# Substitutions in a nanobody directed at ZnuC

ZnuC is the ATP-binding subunit of a bacterial zinc importer. The target here was a sequence from Gammaproteobacteria, and the binder was a 124-residue nanobody (VHH).

Target sequence: MSPVQPLAGRQAADDPLIRLQEVAVTFGGRSILQDVRLEVVPGRITTLVGNNGAGKTTLLRVVVGLTHTAAGRVWRAPQVRIGYVPQHFSVDANLPITARRFMALSGRANAARWQEVVADTGVEELLDQPLQGLSGGEMRRILLARALLQHPSVLALDEPAAGLDGRSQGALYRLIGTLRQRYGCAVVIISHDLNLVMAASDEVLCLEHGRIACRGAPASVIEHPEYQKLFGSHLGPDTGVFPHDHHDHSGPALAGGGRG

Starting nanobody: DVQLVESGGGLVQPGGSLRLSCAYSGSISDGGAMDWYRQAPGKERELVAGISIGVYDGADSTNYADSVKGRFTISRDSAKNTVYLQMNSLKPEDTAVYYCNAKLAGYGGIYDYWGQGTQVTVSS

Predicted starting complex, target first:
């Protein structure tokens, strides 16, 4: 029996940039994370899923160094550069800055990198707008673009698709799909968007009550009992035909996703 | 920008106490972190204590290196823009330059700011 067929894509995973080992986080006497293990590896897209309150944002904050652990170890490579796009970001109402100027403050990106990032994130039409006039989704794309201009080795995204229209979601999916190849960064994403999870992720971690309930490649995870418990009907109505005596065009078929 | 200025270091006998202060200018918002690090001669800089600001419902969360638990206490006075490190039961191995560090989440990245350091020497 040959052990030489590891998980696909794991050869790039041998040199982590960030490693969490048996991490616990306690807040106000309450356990938020317990025994969490995670490696952030160049070129790997890792997605955190779970219900609200499961510890996803806390875990992401531990990864990026904004929350310290009560137990366990966090190691970060000395050269790691972290780009971070939080779920909520507010701009000082008195800051007189366009999106173009805000992105340019990241330092000197050459013209080719600038053009590539602007095209990939779809922010061309936003550049001359005041930063304060952007929607939440537009602001997230500007933050992502600015982060990419700084040449991050790790990109941490907290619900980046939230609030985006369909066109912007499509651009985001395309960008996530190329991040591993084009920008060379490791990516850690919190997402409830099943299309993003299945299309972009190399590994999915299901969090429940501060613990990793399941993990693995997307195709493997969607069949896991713990994932099914959390998201059980996510892949049903939109990907298949509802069975009944006859399908929907003749008779009382369950019309698209009946109960959910 | 955030500027950090440490104070309160000095020479103290074993078993004594010192209180370090880190005054910061600017705004520390959106779940930043303020930490104390130390570096003894010939050793790598190590985290001593940290405070994660406003993590849940505006409350702070604290963390300590094993070597200082029960002896050191980190705290913050947001009205004075100051973070403190109360150091009790000091030992010769606590001798180091102590640095204040701020980590801010914003504008697409994590930004580190460091103070100049303050010397703590524990000897008879």
């Amino acid at each position: 029996m040959s052990p030489v067929q590891p998980l696909a894509g794991r050869q790039a995973a041998d040199d982590p940039l960030i490693r969490l080992q048996e991490v616990a986080v306690t807040f106000g006497g309450r356990s938020i994370l317990q025994d969490v293990r995670l490696e952030v590896v160049p070129g790997r897209i890792t997605t955190l899923v779970g219900n609200n309150g499961a510890g996803k944002t806390t875990l992401l904050r531990v990864v990026v160094g904004l929350t310290h652990t009560a137990a366990g170890r966090v190691w970060r490579a000395p050269q790691v550069r972290i780009g971070y796009v939080p779920q909520h970001f507010s701009v000082d109402a008195n800051l007189p800055i366009t999106a173009r100027r805000f992105m340019a403050l990241s330092g000197r990106a050459n013209a080719a990198r600038w053009q590539e990032v602007v095209a990939d994130t779809g922010v061309e039409e936003l550049l001359d707008q005041p930063l304060q006039g952007l929607s939440g989704g537009e602001m997230r794309r500007i933050l992502l673009a600015r982060a990419l201009l700084q040449h991050p080795s790790v990109l941490a995204l907290d619900e980046p698709a939230a609030g985006l229209d369909g066109r912007s979601q499509g651009a985001l999916y395309r960008l996530i799909g190329t991040l591993r190849q084009r920008y060379g960064c490791a990516v850690v994403i919190i997402s409830h968007d099943l299309n993003l999870v299945m299309a972009a992720s190399d590994e999915v971690l299901c969090l429940e009550h501060g613990r990793i309930a399941c993990r693995g490649a997307p195709a493997s995870v969607i069949e896991h009992p713990e994932y099914q418990k959390l998201f059980g009907s996510h892949l049903g109505p939109d990907t298949g035909v509802f069975p009944h005596d006859h399908h929907d065009h003749s008779g009382p078929a369950l019309a698209g996703g009946g109960r959910g | 920008d955030v500027q950090l200025v440490e104070s309160g270091g000095g020479l103290v006998q074993p078993g004594g106490s010192l209180r370090l202060s880190c005054a910061y200018s600017g705004s520390i918002s959106d779940g930043g972190a303020m930490d104390w690090y130390r570096q003894a001669p010939g050793k790598e800089r190590e985290l001593v204590a940290g405070i994660s600001i406003g993590v849940y419902d505006g409350a702070d969360s604290t963390n300590y290196a094993d070597s200082v638990k029960g002896r050191f206490t980190i705290s913050r006075d947001s009205a004075k823009n100051t973070v403190y490190l109360q150091m009790n039961s000091l030992k010769p191995e606590d001798t180091a330059v102590y640095y204040c560090n701020a980590k801010l989440a914003g504008y697409g990245g994590i930004y580190d700011y460091w103070g100049q350091g303050t010397q703590v020497t524990v000897s008879s």

The site on ZnuC included strand residues such as Phe27, Ile82 and Tyr84, a loop running from Gly65 to His68, and helical residues such as Val64, Phe102, Arg146 and Gln150. The nanobody approached it with its three complementarity-determining regions (CDRs) and part of its framework. Residues are numbered sequentially along each chain, without an antibody numbering scheme.

Every structure and every gain, loss or tie described here was computed rather than measured. At each step, substitutions were made in the best design so far, called the parent sequence, and the variant was compared with it.

## Step 1: p.Gly108Phe

The p.Gly108Phe variant was predicted to bind the target far worse. In the parent sequence, Gly108 of CDR3 formed a main-chain hydrogen bond with the backbone of target Tyr84. Such close approach can leave little room for a side chain, so the phenyl ring probably did not fit. The variant could not be placed reliably on the target and was discarded.

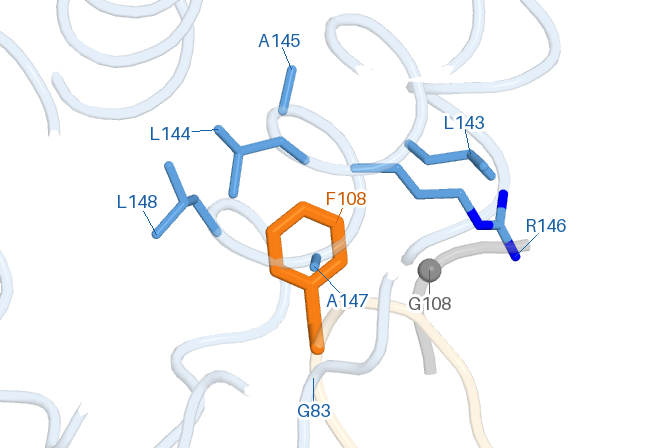
The p.Gly108Phe variant laid onto the parent's pose near target Gly83, Leu143, Arg146 and Ala147, with the old residue gray, the new side chain orange and target residues blue. These views use one predicted model apiece and draw its polar contacts as dashes; the text goes by what most predictions agree on, which may be fewer bonds.

## Step 2: p.Gly109Asp

Predicted binding under p.Gly109Asp was impaired. Gly109 of CDR3 had only grazed target Ile82, Gly83 and Tyr84, and the aspartate variant had no dependable binding geometry. A carboxylate may have been costly beside these uncharged residues, or the loop may have needed glycine's flexibility. The parent sequence was retained.

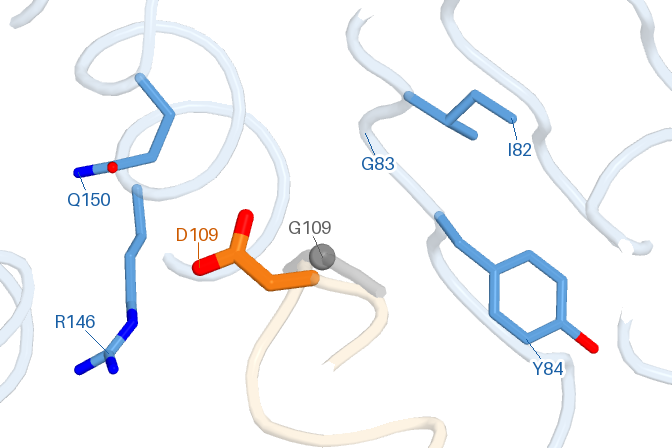
The p.Gly109Asp substitution with target Ile82, Gly83, Tyr84, Arg146 and Gln150.

## Step 3: p.Tyr56Leu and p.Tyr111Phe

With p.Tyr56Leu and p.Tyr111Phe, the binder was expected to bind less tightly. Tyr56 of CDR2 had rested against target Phe27, while Tyr111 of CDR3 had hydrogen-bonded to target Gln150. The pair removed an aromatic ring at the first position and a hydroxyl at the second, and the modelled complex became uncertain. Either loss could have been responsible, and neither substitution was kept.

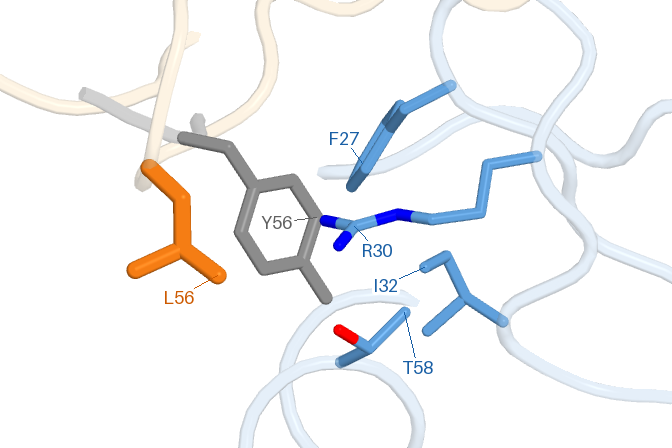
The p.Tyr56Leu substitution with target Phe27, Arg30, Ile32 and Thr58.

## Step 4: p.Lys103Arg

With p.Lys103Arg, the predicted hold of the binder on the target tightened. Lys103 of CDR3 had made only marginal contact with target Gly65 and Leu66. Arginine lay against Gly65 and hydrogen-bonded to the backbone of target Val64, plausibly because its guanidinium group reaches farther and offers more donors than the lysine amine.

There were costs. The positive charge sat near target Arg76, and binder Ser52 and Asn63 lost hydrogen bonds to the backbones of target Leu66 and Thr69, respectively. The balance was nevertheless favorable, and this variant became the parent sequence.

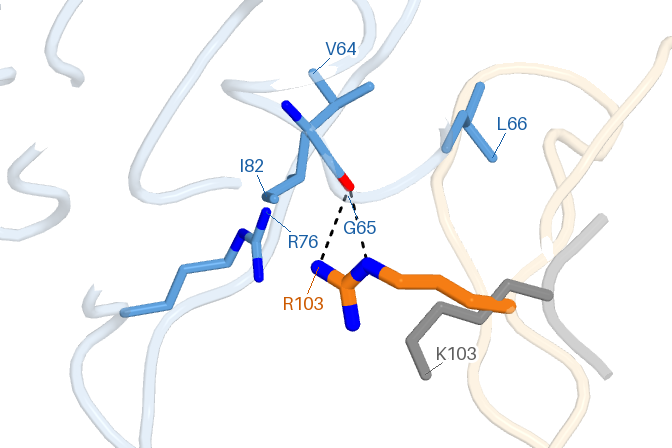
The p.Lys103Arg substitution with target Val64, Gly65, Leu66, Arg76 and Ile82.

## Step 5: p.Tyr56His

The p.Tyr56His variant probably bound about as well as the parent sequence, according to the prediction. Binder Tyr56 had packed against target Phe27, Arg30 and Ile32, whereas the smaller histidine merely brushed target Thr58. That this packing could be given up suggested that it contributed little overall. With no gain, tyrosine stayed in place.

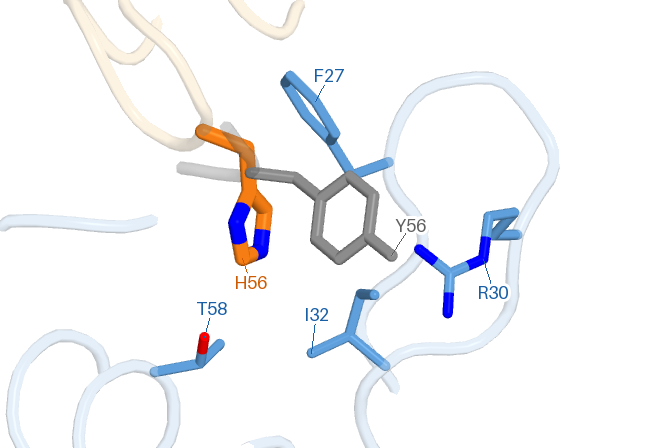
The p.Tyr56His substitution with target Phe27, Arg30, Ile32 and Thr58.

## Step 6: p.Arg103Tyr

Computed binding under p.Arg103Tyr was severely impaired. Binder Arg103 had reached the backbone of target Val64 and lain along Gly65, but the tyrosine variant gave no credible complex. Removing the like charge near target Arg76 was evidently not enough to help. A rigid ring probably could not follow the path of the slender, flexible arginine, which was retained.

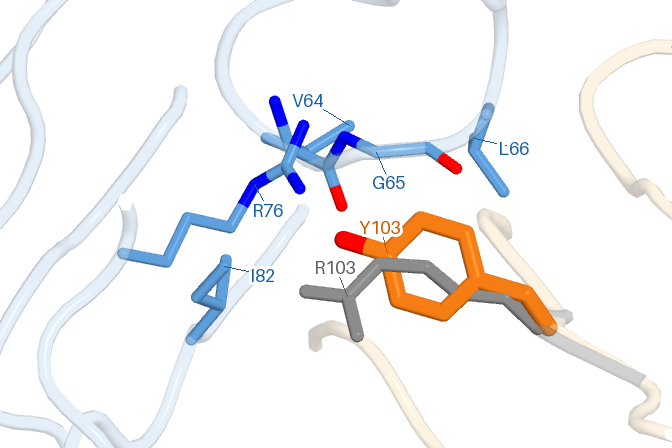
The p.Arg103Tyr variant laid onto the parent's pose, with target Val64, Gly65, Leu66, Arg76 and Ile82.

## Step 7: p.Ala33Leu and p.Arg103Trp

With p.Ala33Leu and p.Arg103Trp, the binder appeared in the calculation to bind far less tightly. Ala33 of CDR1 had nestled against target Leu66 and His68, next to the Val64 and Gly65 contacts of binder Arg103. With both side chains enlarged, no reliable pose emerged. The tryptophan result echoed that of tyrosine, but the effect of leucine could not be separated from it. Both were dropped.

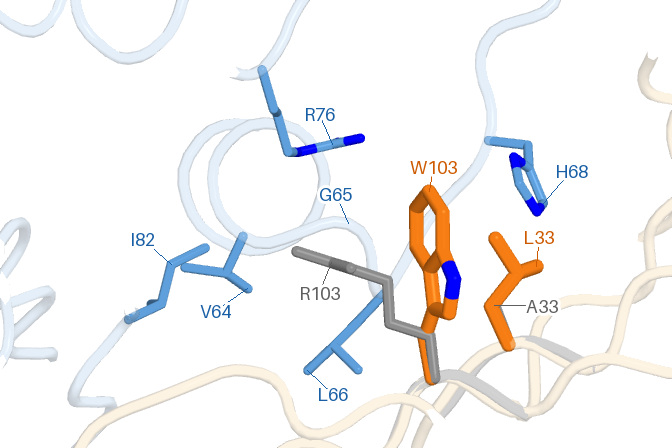
The p.Ala33Leu and p.Arg103Trp variant laid onto the parent's pose, with target Val64, Gly65, Leu66, His68 and Arg76.

## Step 8: p.Ser52Lys

With p.Ser52Lys, the modelled hold on the target loosened greatly. Ser52 of CDR2 had sat against target Thr67 and hydrogen-bonded to the backbone of His68. A short hydroxyl side chain suits such close quarters, where a long, charged lysine would probably be crowded. The variant's position on the target was left in doubt, and serine was kept.

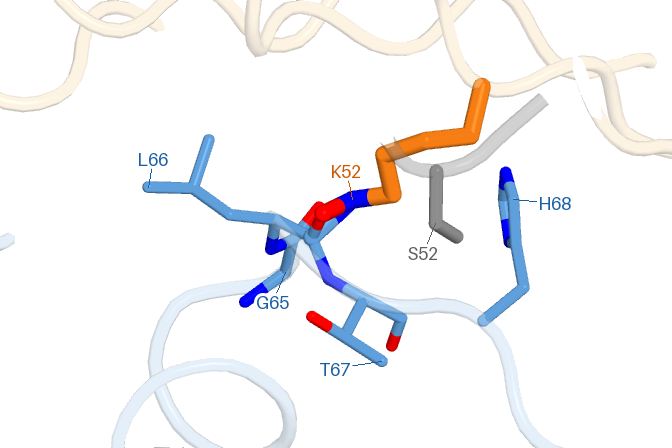
The p.Ser52Lys substitution with target Gly65, Leu66, Thr67 and His68.

## Step 9: p.Ser52Gly and p.Ile110Ala

The variant carrying p.Ser52Gly and p.Ile110Ala was predicted to bind much worse. Ile110 of CDR3 had filled a hydrophobic patch formed by target Val64, Leu66, Ile82 and Tyr84, while its main chain hydrogen-bonded to that of Ile82. Alanine would cover little of this patch, and glycine at binder position 52 lacked the hydroxyl that had served the His68 loop. No trustworthy complex resulted, although the two truncations could not be weighed separately. The parent sequence stood.

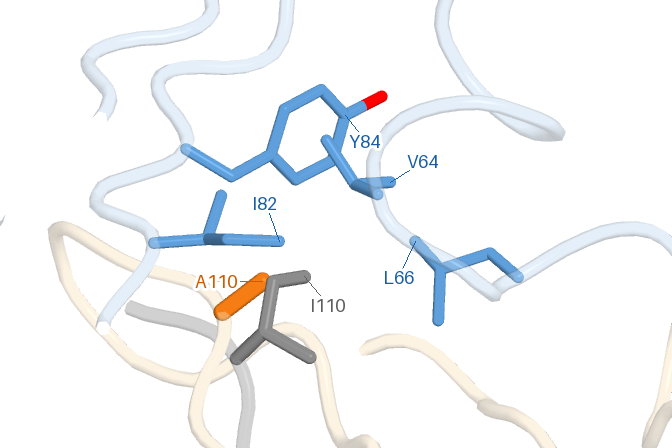
The p.Ile110Ala substitution with target Val64, Leu66, Ile82 and Tyr84.

## Step 10: p.Gly32Leu and p.Ala33Val

Predicted binding under p.Gly32Leu and p.Ala33Val was improved. In CDR1, Gly32 had lightly touched target Arg61 and Leu66, whereas Leu32 made no persistent target contact. Val33 met target Leu66 and His68 as alanine had, and binder Ser52 gained a hydrogen bond to His68.

Valine may have filled the space more snugly, or leucine may have restricted the loop's motion. The contacts did not settle which mattered, and both substitutions entered the parent sequence.

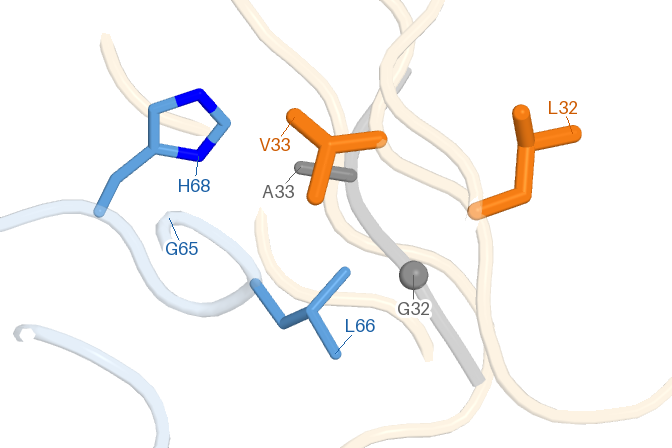
The p.Ala33Val and p.Gly32Leu substitutions with target Gly65, Leu66 and His68.

## Step 11: p.Arg103Glu and p.Ile110Glu

With p.Arg103Glu and p.Ile110Glu, the binder was expected to bind far less tightly. Glutamate at binder position 103 might have complemented target Arg76, but it could not donate arginine's hydrogen bond to the backbone of target Val64. At binder position 110, it would have put a charge into the hydrophobic patch occupied by isoleucine. Either could explain the lack of a convincing pose, and the pair was rejected.

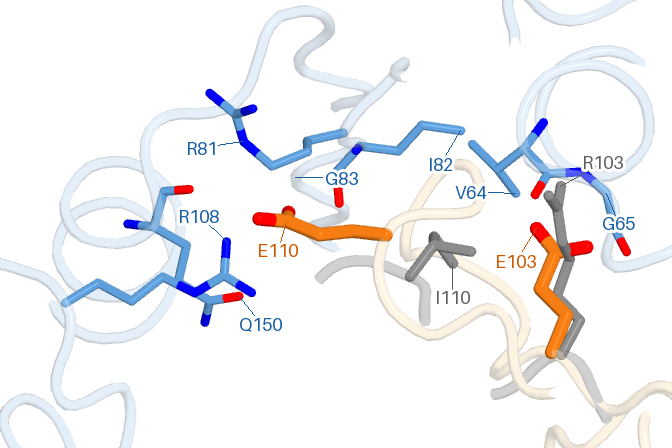
The p.Ile110Glu and p.Arg103Glu variant laid onto the parent's pose, with target Val64, Gly65, Arg81, Ile82 and Gln150.

## Step 12: p.Asp30Gly and p.Gly109Asp

With p.Asp30Gly and p.Gly109Asp, the computed hold on the target loosened. Asp30 of CDR1 had skimmed target Phe89, and glycine there made no lasting contact. Binder Asp109, replacing a glycine that hardly touched the target, now packed against target Gln150 and hydrogen-bonded to it. However, binder Tyr111 lost its own bond to Gln150, so one interaction was exchanged for another. Together with step 2, this pointed to aspartate being unfavorable at position 109. Neither substitution was carried forward.

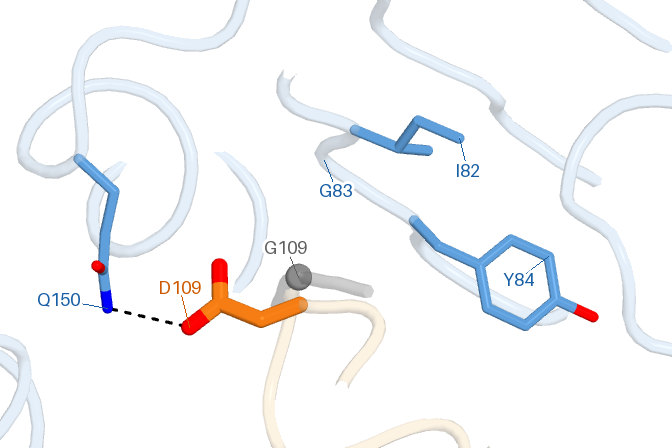
The p.Gly109Asp substitution with target Ile82, Gly83, Tyr84 and Gln150.

## Step 13: p.Ser52Gly and p.Tyr56Gly

The p.Ser52Gly and p.Tyr56Gly variant bound far worse in the prediction. Binder Ser52 had hydrogen-bonded to target His68, and binder Tyr56 had leaned on target Phe27. Glycines removed both side chains and may have made CDR2 too mobile, and the variant found no well-defined pose. Steps 5 and 9 made the loss of serine a reasonable suspect, but it was never tested alone. The parent sequence was unchanged.

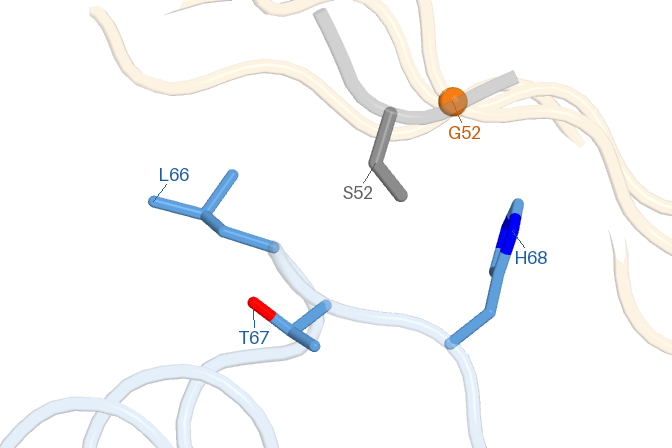
The p.Ser52Gly substitution with target Leu66, Thr67 and His68.

## Step 14: p.Tyr56Lys and p.Asp57Tyr

Modelled binding under p.Tyr56Lys and p.Asp57Tyr was improved. The pair shifted the CDR2 tyrosine along by one residue. Lys56 gave up the contact with target Phe27, while Tyr57, replacing an aspartate with no stable contact, packed against target Phe27 and Ile32 and hydrogen-bonded to Thr58. Tyrosine suited this surface by offering both a nonpolar ring and a polar tip.

The interface also adjusted elsewhere. Binder Asp60 and Ser61 gained hydrogen bonds to the backbones of target Gly28 and Thr26, respectively, and binder Ser52 settled against target Thr67. Binder Arg103 moved away from target Arg76 and lost its bond to Val64, and binder Ile110 lost its main-chain bond to target Ile82. The gain belonged to the pair, since neither substitution was tested alone, and both were kept.

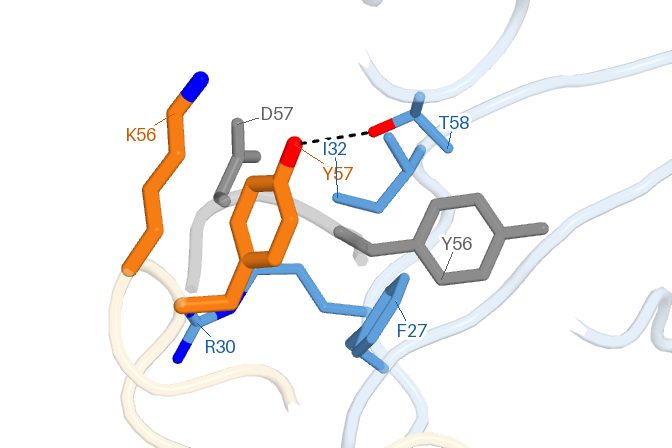
The p.Asp57Tyr and p.Tyr56Lys substitutions, with the old binder laid onto the new pose, beside target Phe27, Arg30, Ile32 and Thr58.

## The resulting design

The best design combined p.Gly32Leu, p.Ala33Val, p.Tyr56Lys, p.Asp57Tyr and p.Lys103Arg. It was predicted to bind far better than the starting nanobody, and its interface was modelled with confidence.

Final nanobody: DVQLVESGGGLVQPGGSLRLSCAYSGSISDGLVMDWYRQAPGKERELVAGISIGVKYGADSTNYADSVKGRFTISRDSAKNTVYLQMNSLKPEDTAVYYCNARLAGYGGIYDYWGQGTQVTVSS

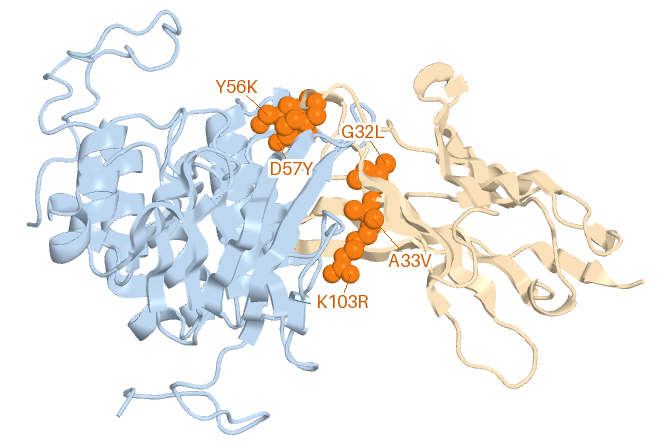
The final complex, with the target pale blue, the binder pale orange and side chains that differ from the start shown as orange spheres.

## What ZnuC asked of a binder

In CDR3, the predictions favored a hydrophobic side chain such as Ile110 on the patch formed by target Val64, Leu66, Ile82 and Tyr84. They favored glycine at binder positions 108 and 109, beside the Tyr84 strand, and a long, flexible hydrogen-bond donor at 103, where arginine finally engaged the backbone of target Gly65. Binder Ala105 on target Tyr84, and binder Tyr107 on target Phe102 and Arg146, also carried the interface but were never varied.

Around target Leu66 to His68, the favored binder residues were compact: a nonpolar Val33 and a polar Ser52, supported by the untested Asp35 and Asn63. Target Phe27 was best served by binder Tyr57, paired with Lys56, while binder Asp60 and Ser61 bonded to the neighboring target backbone.

The predictions disfavored aromatic bulk at binder positions 103 and 108, lysine at 52 and aspartate at 109. Shrinking or charging Ile110 and removing the Ser52 hydroxyl also looked unfavorable, although that evidence came only from paired substitutions.